The binder, a 73-residue minibinder, was modelled against a putative thioredoxin from Jenstvirus jenst, on a surface formed by a short helix, its flanking loops and the end of a nearby strand. All structures and binding effects described here came from computation, not from measurement.

Target sequence: MQVLNFLDTRCSPCKQLTLKLEKIAEARGLTIEEIDIEQNPSLAEKHSVMSVPTVVLVKAEVEVGRFVGDQPEAVIAAHVDQALNT

Starting binder sequence: GERLRDVDPDEVETREEAIRALRVAIEAAERQGERRTARQLRAMLAALEQGNYVPIWLVQLELRRALRELRAQ

Predicted structure:
Amino acid sequence: MQVLNFLDTRCSPCKQLTLKLEKIAEARGLTIEEIDIEQNPSLAEKHSVMSVPTVVLVKAEVEVGRFVGDQPEAVIAAHVDQALNT
Amino acid sequence: GERLRDVDPDEVETREEAIRALRVAIEAAERQGERRTARQLRAMLAALEQGNYVPIWLVQLELRRALRELRAQ
Repeated sequence: MQVLNFLDTRCSPCKQLTLKLEKIAEARGLTIEEIDIEQNPSLAEKHSVMSVPTVVLVKAEVEVGRFVGDQPEAVIAAHVDQALNT
Repeated sequence: GERLRDVDPDEVETREEAIRALRVAIEAAERQGERRTARQLRAMLAALEQGNYVPIWLVQLELRRALRELRAQ
């Protein structure tokens, strides 16, 4: 499963989400792809990213989940676990 | 309210201007039956209203895309 972490370097809530996401992903053996939307506008467009932070979860080229904004760690884990079980 | 022809993405510089421009574009998209465009712009408007980070350049980009679709009708 791919974990796409869309972010911007000026985005404070992006940093908070990334710290939580890294912990959750490591515990599950997942790798996070950090995508700066200023450097990758076409990739943000492809995934319909309208704000940061946005995390998109992909299996075999199919989106299986997403969430927007900084979230409590338990909420992030629930999104990741639901996507792993899809 | 403001008309679609009066929306200039390049002149959007503040959050309040972004919200105003997005609402005009959403209304036009709904009137034209452009459901995908309306849904995408509503997601951006909702993010702004919830205090999520939406860079002004991203608003301008999405408005330009939406206007190309709506003005081509």

On the target, the helix contributed Pro41, Ala44, Glu45 and Lys46, and the strand Val68. Loops supplied Asp8, Cys11, Ile37, Glu38, Ser48 through Val52, and Gly69. Each variant was compared with its parent sequence, the best design at that point.

## Variant N52S

Binder Asn52 lay in a loop and had no assignable contacts, since the starting design could not be placed reliably on the target. Predicted binding of the N52S variant was weaker than that of the parent sequence. Its placement was also uncertain, leaving no structural explanation, and Asn52 was kept.

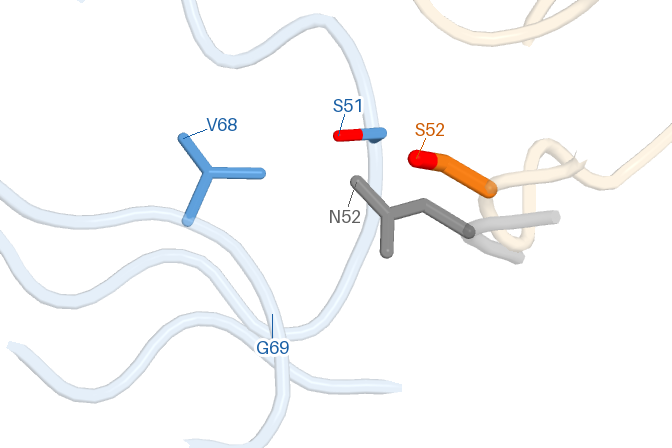
N52S near target Ser51, Val68 and Gly69, with the old side chain in gray, the new one in orange and target residues in blue. These views use one predicted model apiece and draw its polar contacts as dashes; the text goes by what most predictions agree on, which may be fewer bonds.

## Variant Y53H+L58W+E62I

These substitutions changed binder loop residue Tyr53 and helix 3 residues Leu58 and Glu62, none of which had defined contacts. Together they helped predicted binding, and the variant became the parent sequence.

His53 lay against target Cys11 and Val52, forming a backbone-to-backbone hydrogen bond with the latter. Trp58 covered target Pro41, Ala44, Glu45 and Met50 and hydrogen-bonded to the Val49 backbone, while Ile62 met target Glu45. The large indole may have supplied an anchor, and removing Glu62 may have relieved repulsion from Glu45, but the individual contributions were not separated.

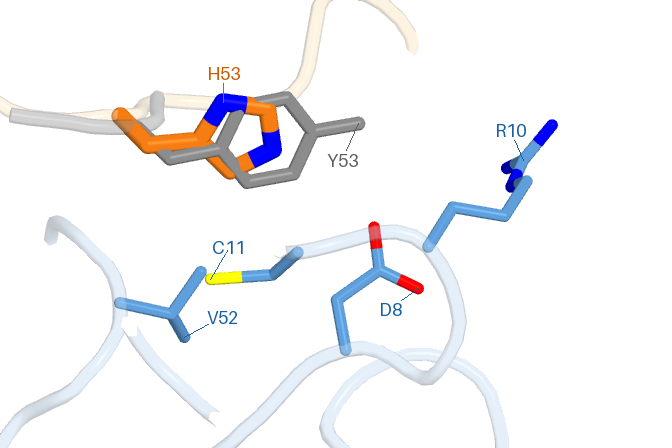
Y53H with target Asp8, Arg10, Cys11 and Val52.

## Variant A47G

Ala47, in binder helix 2, only grazed target Ser51. A47G left the modelled hold on the target much tighter and was carried forward. Gly47 remained marginal to the interface, but binder Gln40 gained a hydrogen bond to target Ser48, and both Gln40 and binder Ala43 now met target Met50. Although glycine usually destabilizes helices, losing the methyl group may have let this one settle closer.

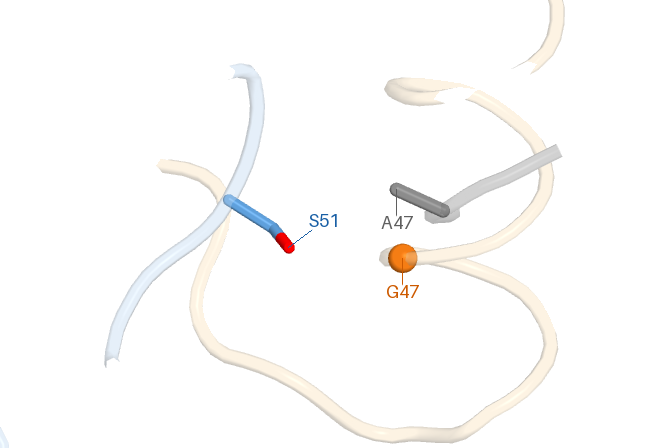
A47G beside target Ser51.

## Variant R36K+N52D+H53T

Binder Arg36, in helix 2, lightly touched target Glu45 and Ser48, and binder Asn52 skirted target Ser51, Val52, Val68 and Gly69. Binder His53 contacted target Cys11 and Val52 and, in this parent, hydrogen-bonded to Asp8. The combined substitutions severely impaired computed binding and were discarded. No reliable binding mode remained. Loss of the imidazole contacts was a plausible cause, although the other changes could have contributed.

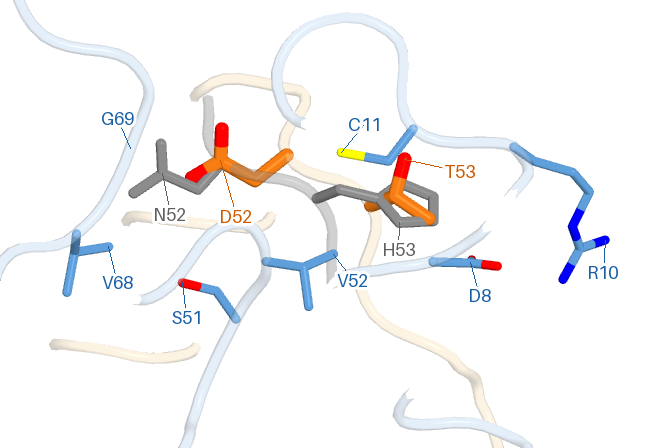
H53T and N52D with target Asp8, Arg10, Cys11, Ser51, Val52, Val68 and Gly69.

## Variant Q73N

Gln73, the binder's C-terminal residue, made no persistent contact with the target. Predicted binding of Q73N was on par with that of the parent sequence, which was retained. Asn73 was likewise unengaged, consistent with a conservative change away from the interface.

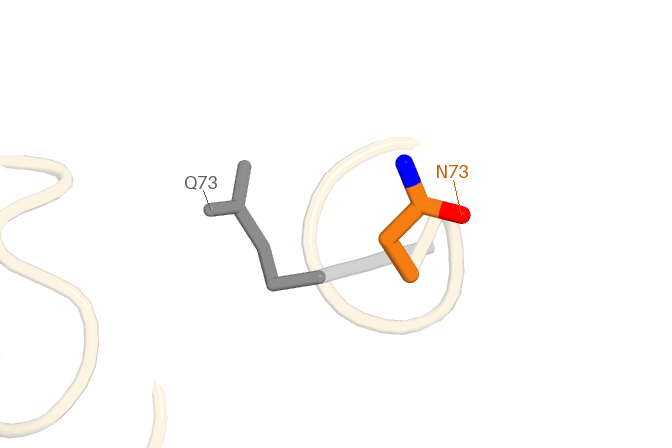
Q73N, with no target residue close enough to be drawn.

## Variant R36F

Binder Arg36 still made only glancing contact with target Glu45 and Ser48. R36F neither helped nor hurt modelled binding appreciably, and arginine was kept. Phe36 just brushed target Ser48, suggesting that neither side chain contributed much in this background.

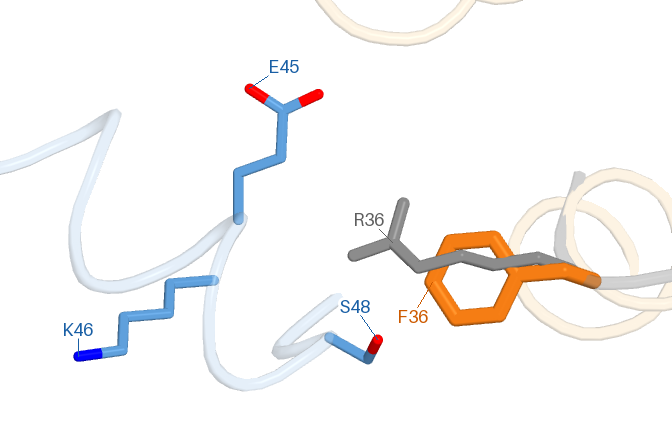
R36F with target Glu45, Lys46 and Ser48.

## Variant R65K

Arg65, in binder helix 3, rested against target Glu45 and formed a salt bridge with it. R65K tightened the predicted hold on the target and entered the parent sequence.

Lys65 preserved both interactions. In addition, binder Arg36 gained a salt bridge to target Glu45, and binder Gln40 gained hydrogen bonds to that residue's side chain and backbone. The smaller charged group of lysine may have left room for helix 2 to share the glutamate.

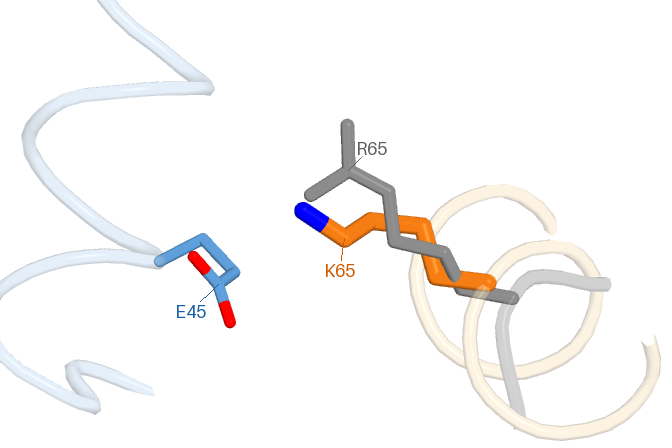
R65K beside target Glu45.

## Variant R36N

Binder Arg36 now held target Glu45 through both the salt bridge and a hydrogen bond to its backbone. When introduced here, R36N greatly impaired predicted binding and was not kept. Asn36 had no lasting target contact, and binder Gln40 lost its hydrogen bonds to Glu45. A short, neutral amide probably supplied neither the reach nor the charge required.

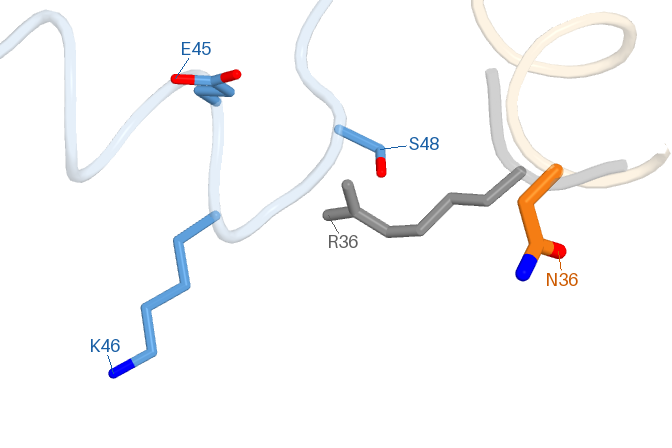
R36N with target Glu45, Lys46 and Ser48.

## Variant R36A+P55I+K65F

Binder Arg36 and Lys65 both paired with target Glu45, while Pro55, in the loop before helix 3, lay against target Ile37. Computed binding of this variant was far weaker than that of the parent sequence, which stood. The binder could no longer be positioned with confidence. Removing both cationic partners of Glu45 was a likely factor, though inseparable from the loss of proline.

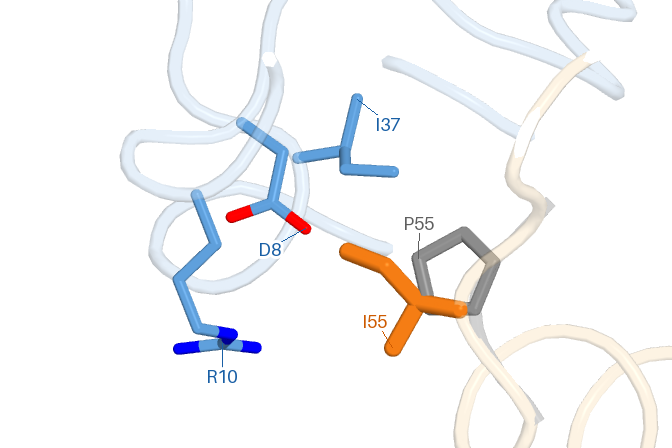
P55I, with the variant laid onto the earlier design's pose, near target Asp8, Arg10 and Ile37.

## Variant R36E

R36E reversed the charge of binder Arg36, a salt-bridge partner of target Glu45. It hurt predicted binding badly and was rejected. Glu36 scarcely reached target Ser48, and binder Gln40 lost its hydrogen bond to the Glu45 side chain. Repulsion between carboxylates may have compounded the loss of the ion pair.

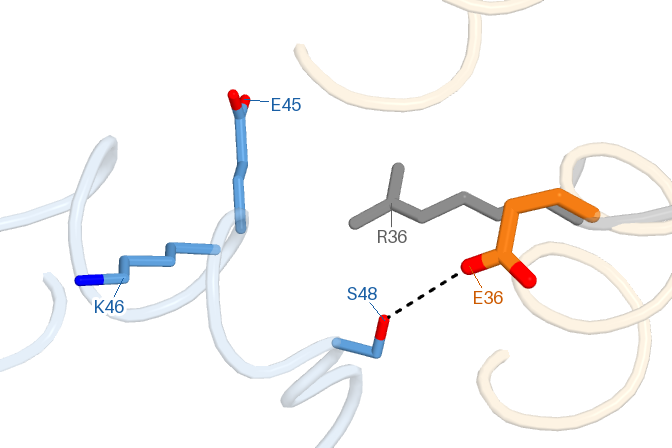
R36E with target Glu45, Lys46 and Ser48.

## Variant G47R+P55K+I62Q

In the binder, Gly47 grazed target Ser51, Pro55 met target Ile37, and Ile62 contacted target Glu45 and Met50. The three substitutions left the modelled hold much looser and were dropped. No dependable pose was obtained. Crowding at position 47, a more flexible loop and lost nonpolar contact were all possible causes.

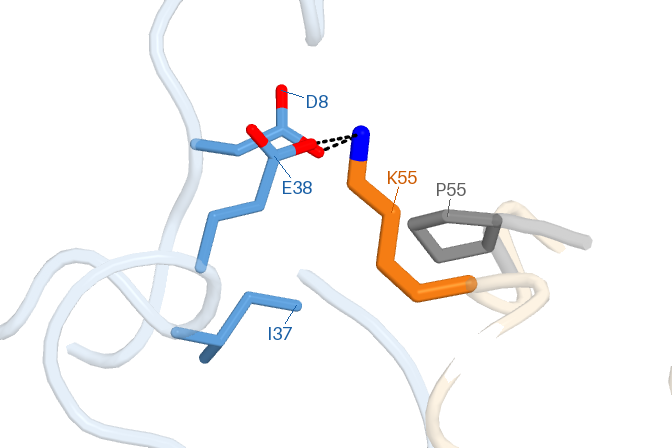
P55K with target Asp8, Ile37 and Glu38.

## Variant R36S

R36S put a small hydroxyl side chain in place of the binder arginine that reached target Glu45. It strongly impaired computed binding, so Arg36 remained. Ser36 did not engage the target consistently, binder Gln40 lost its hydrogen bonds to Glu45, and binder Trp58 lost contact with target Ile37. With R36N and R36E, this suggested that arginine mattered once its salt bridge had formed; phenylalanine had been tolerated before that bridge appeared.

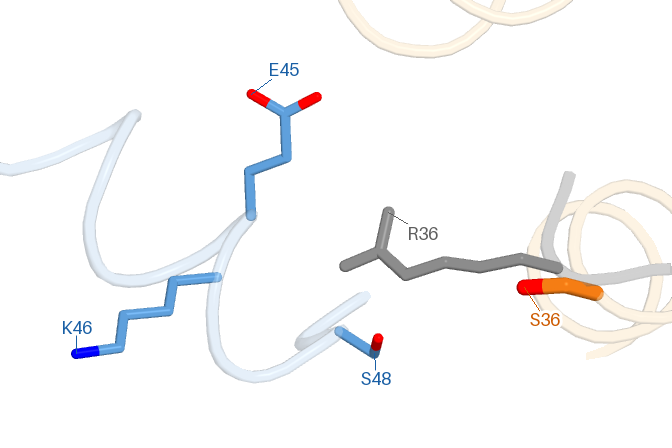
R36S with target Glu45, Lys46 and Ser48.

## Variant W57Y

Trp57, in binder helix 3, lay across target Ile37 and Glu38. Predicted binding of W57Y was far weaker than that of the parent sequence, and tryptophan was retained. Tyr57 still touched target Glu38 and hydrogen-bonded to target Asp8, but no longer covered Ile37. Target Glu45 also lost its salt bridge to binder Arg36 and its hydrogen bonds to binder Gln40. The broader indole may have helped orient the whole binder.

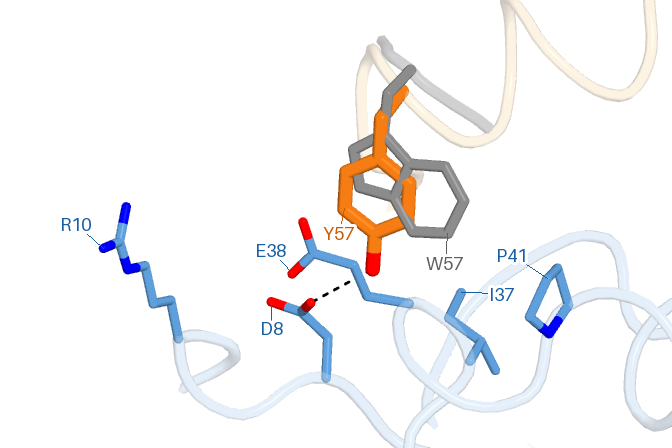
W57Y with target Asp8, Arg10, Ile37, Glu38 and Pro41.

## Variant M44R+P55L+K65R

Binder Met44, in helix 2, contacted target Met50, while binder Pro55 and Lys65 engaged target Ile37 and Glu45, respectively. The combination hurt modelled binding severely and was set aside. The binder's position became uncertain. A charge placed against nonpolar Met50, the altered loop and the return to Arg65 could each have played a part.

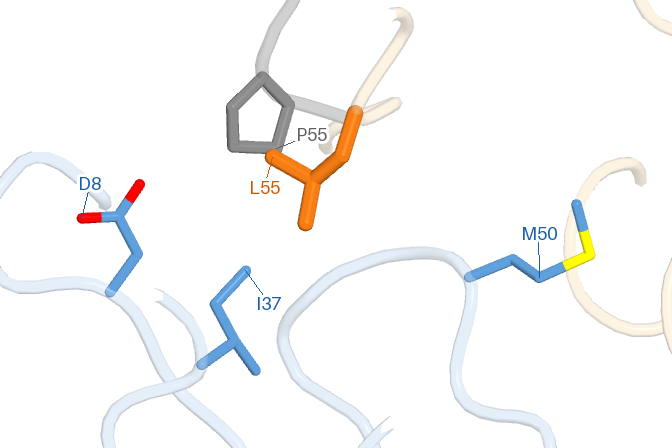
P55L with target Asp8, Ile37 and Met50.

## Variant I62L

Binder Ile62 fitted against target Glu45 and Met50. I62L left the predicted hold looser and was not adopted. Leu62 kept only a faint contact with Met50. Binder Trp58 gained contacts with target Val49, Ser51 and Val52, but the binder's Arg36 salt bridge and Gln40 hydrogen bonds to Glu45 disappeared. Moving the side-chain branch point apparently shifted the fit at the expense of these polar interactions.

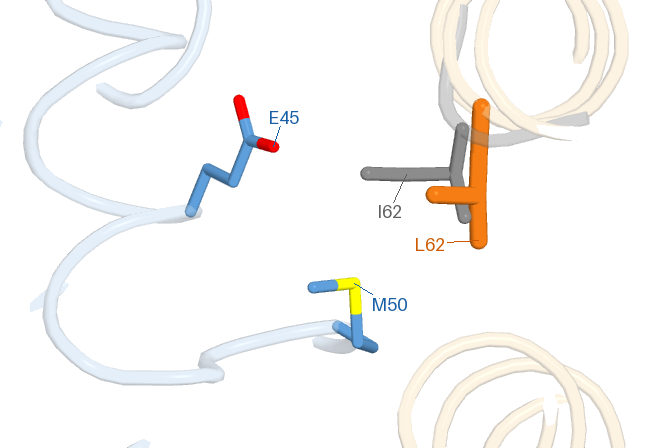
I62L with target Glu45 and Met50.

## Variant Q40L

Gln40, in binder helix 2, hydrogen-bonded to target Glu45 and Ser48 and leaned on target Met50. Introducing Q40L impaired computed binding, and glutamine was kept. Leu40 rested against Ser48 without hydrogen bonding, and the binder's Arg36 salt bridge was lost. The amide probably helped organize the polar network in a way that a hydrocarbon could not.

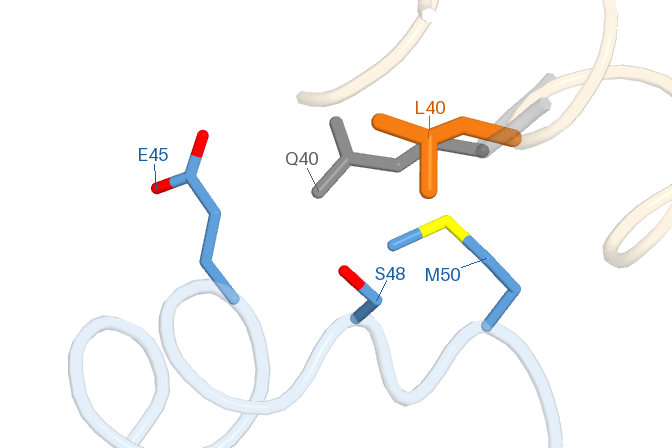
Q40L with target Glu45, Ser48 and Met50.

## Final design and target preferences

The best design carried A47G+Y53H+L58W+E62I+R65K. Its interface was modelled with confidence, and its predicted binding was far stronger than that of the starting design.

Final binder sequence: GERLRDVDPDEVETREEAIRALRVAIEAAERQGERRTARQLRAMLAGLEQGNHVPIWWVQLILRKALRELRAQ

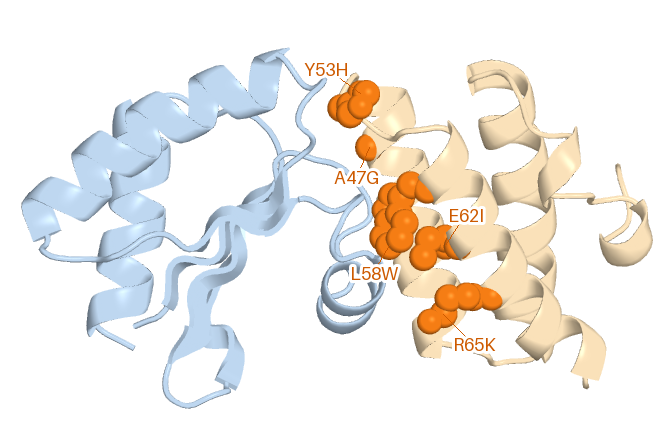
The whole final complex, with the target in pale blue, the binder in pale orange and side chains that differ from the start as orange spheres.

The predictions favored surrounding target Glu45 with long cationic side chains and a hydrogen-bonding amide, supplied by binder Arg36, Lys65 and Gln40. They also favored nonpolar cover for target Ile37 and Met50, from large aromatics at binder positions 57 and 58 and β-branched isoleucine at 62, together with glycine at 47. Binder Ala43, Met44, His53, Val54 and Pro55 completed the interface, although neither their individual importance nor that of Trp58 was isolated.

Once the Glu45 network had formed, the predictions disfavored short or acidic residues at binder position 36, leucine at 40 or 62, and tyrosine at 57. Every combination that replaced Pro55 also fared poorly. Even conservative substitutions that added contacts were predicted to weaken binding when they disturbed the interactions around target Glu45.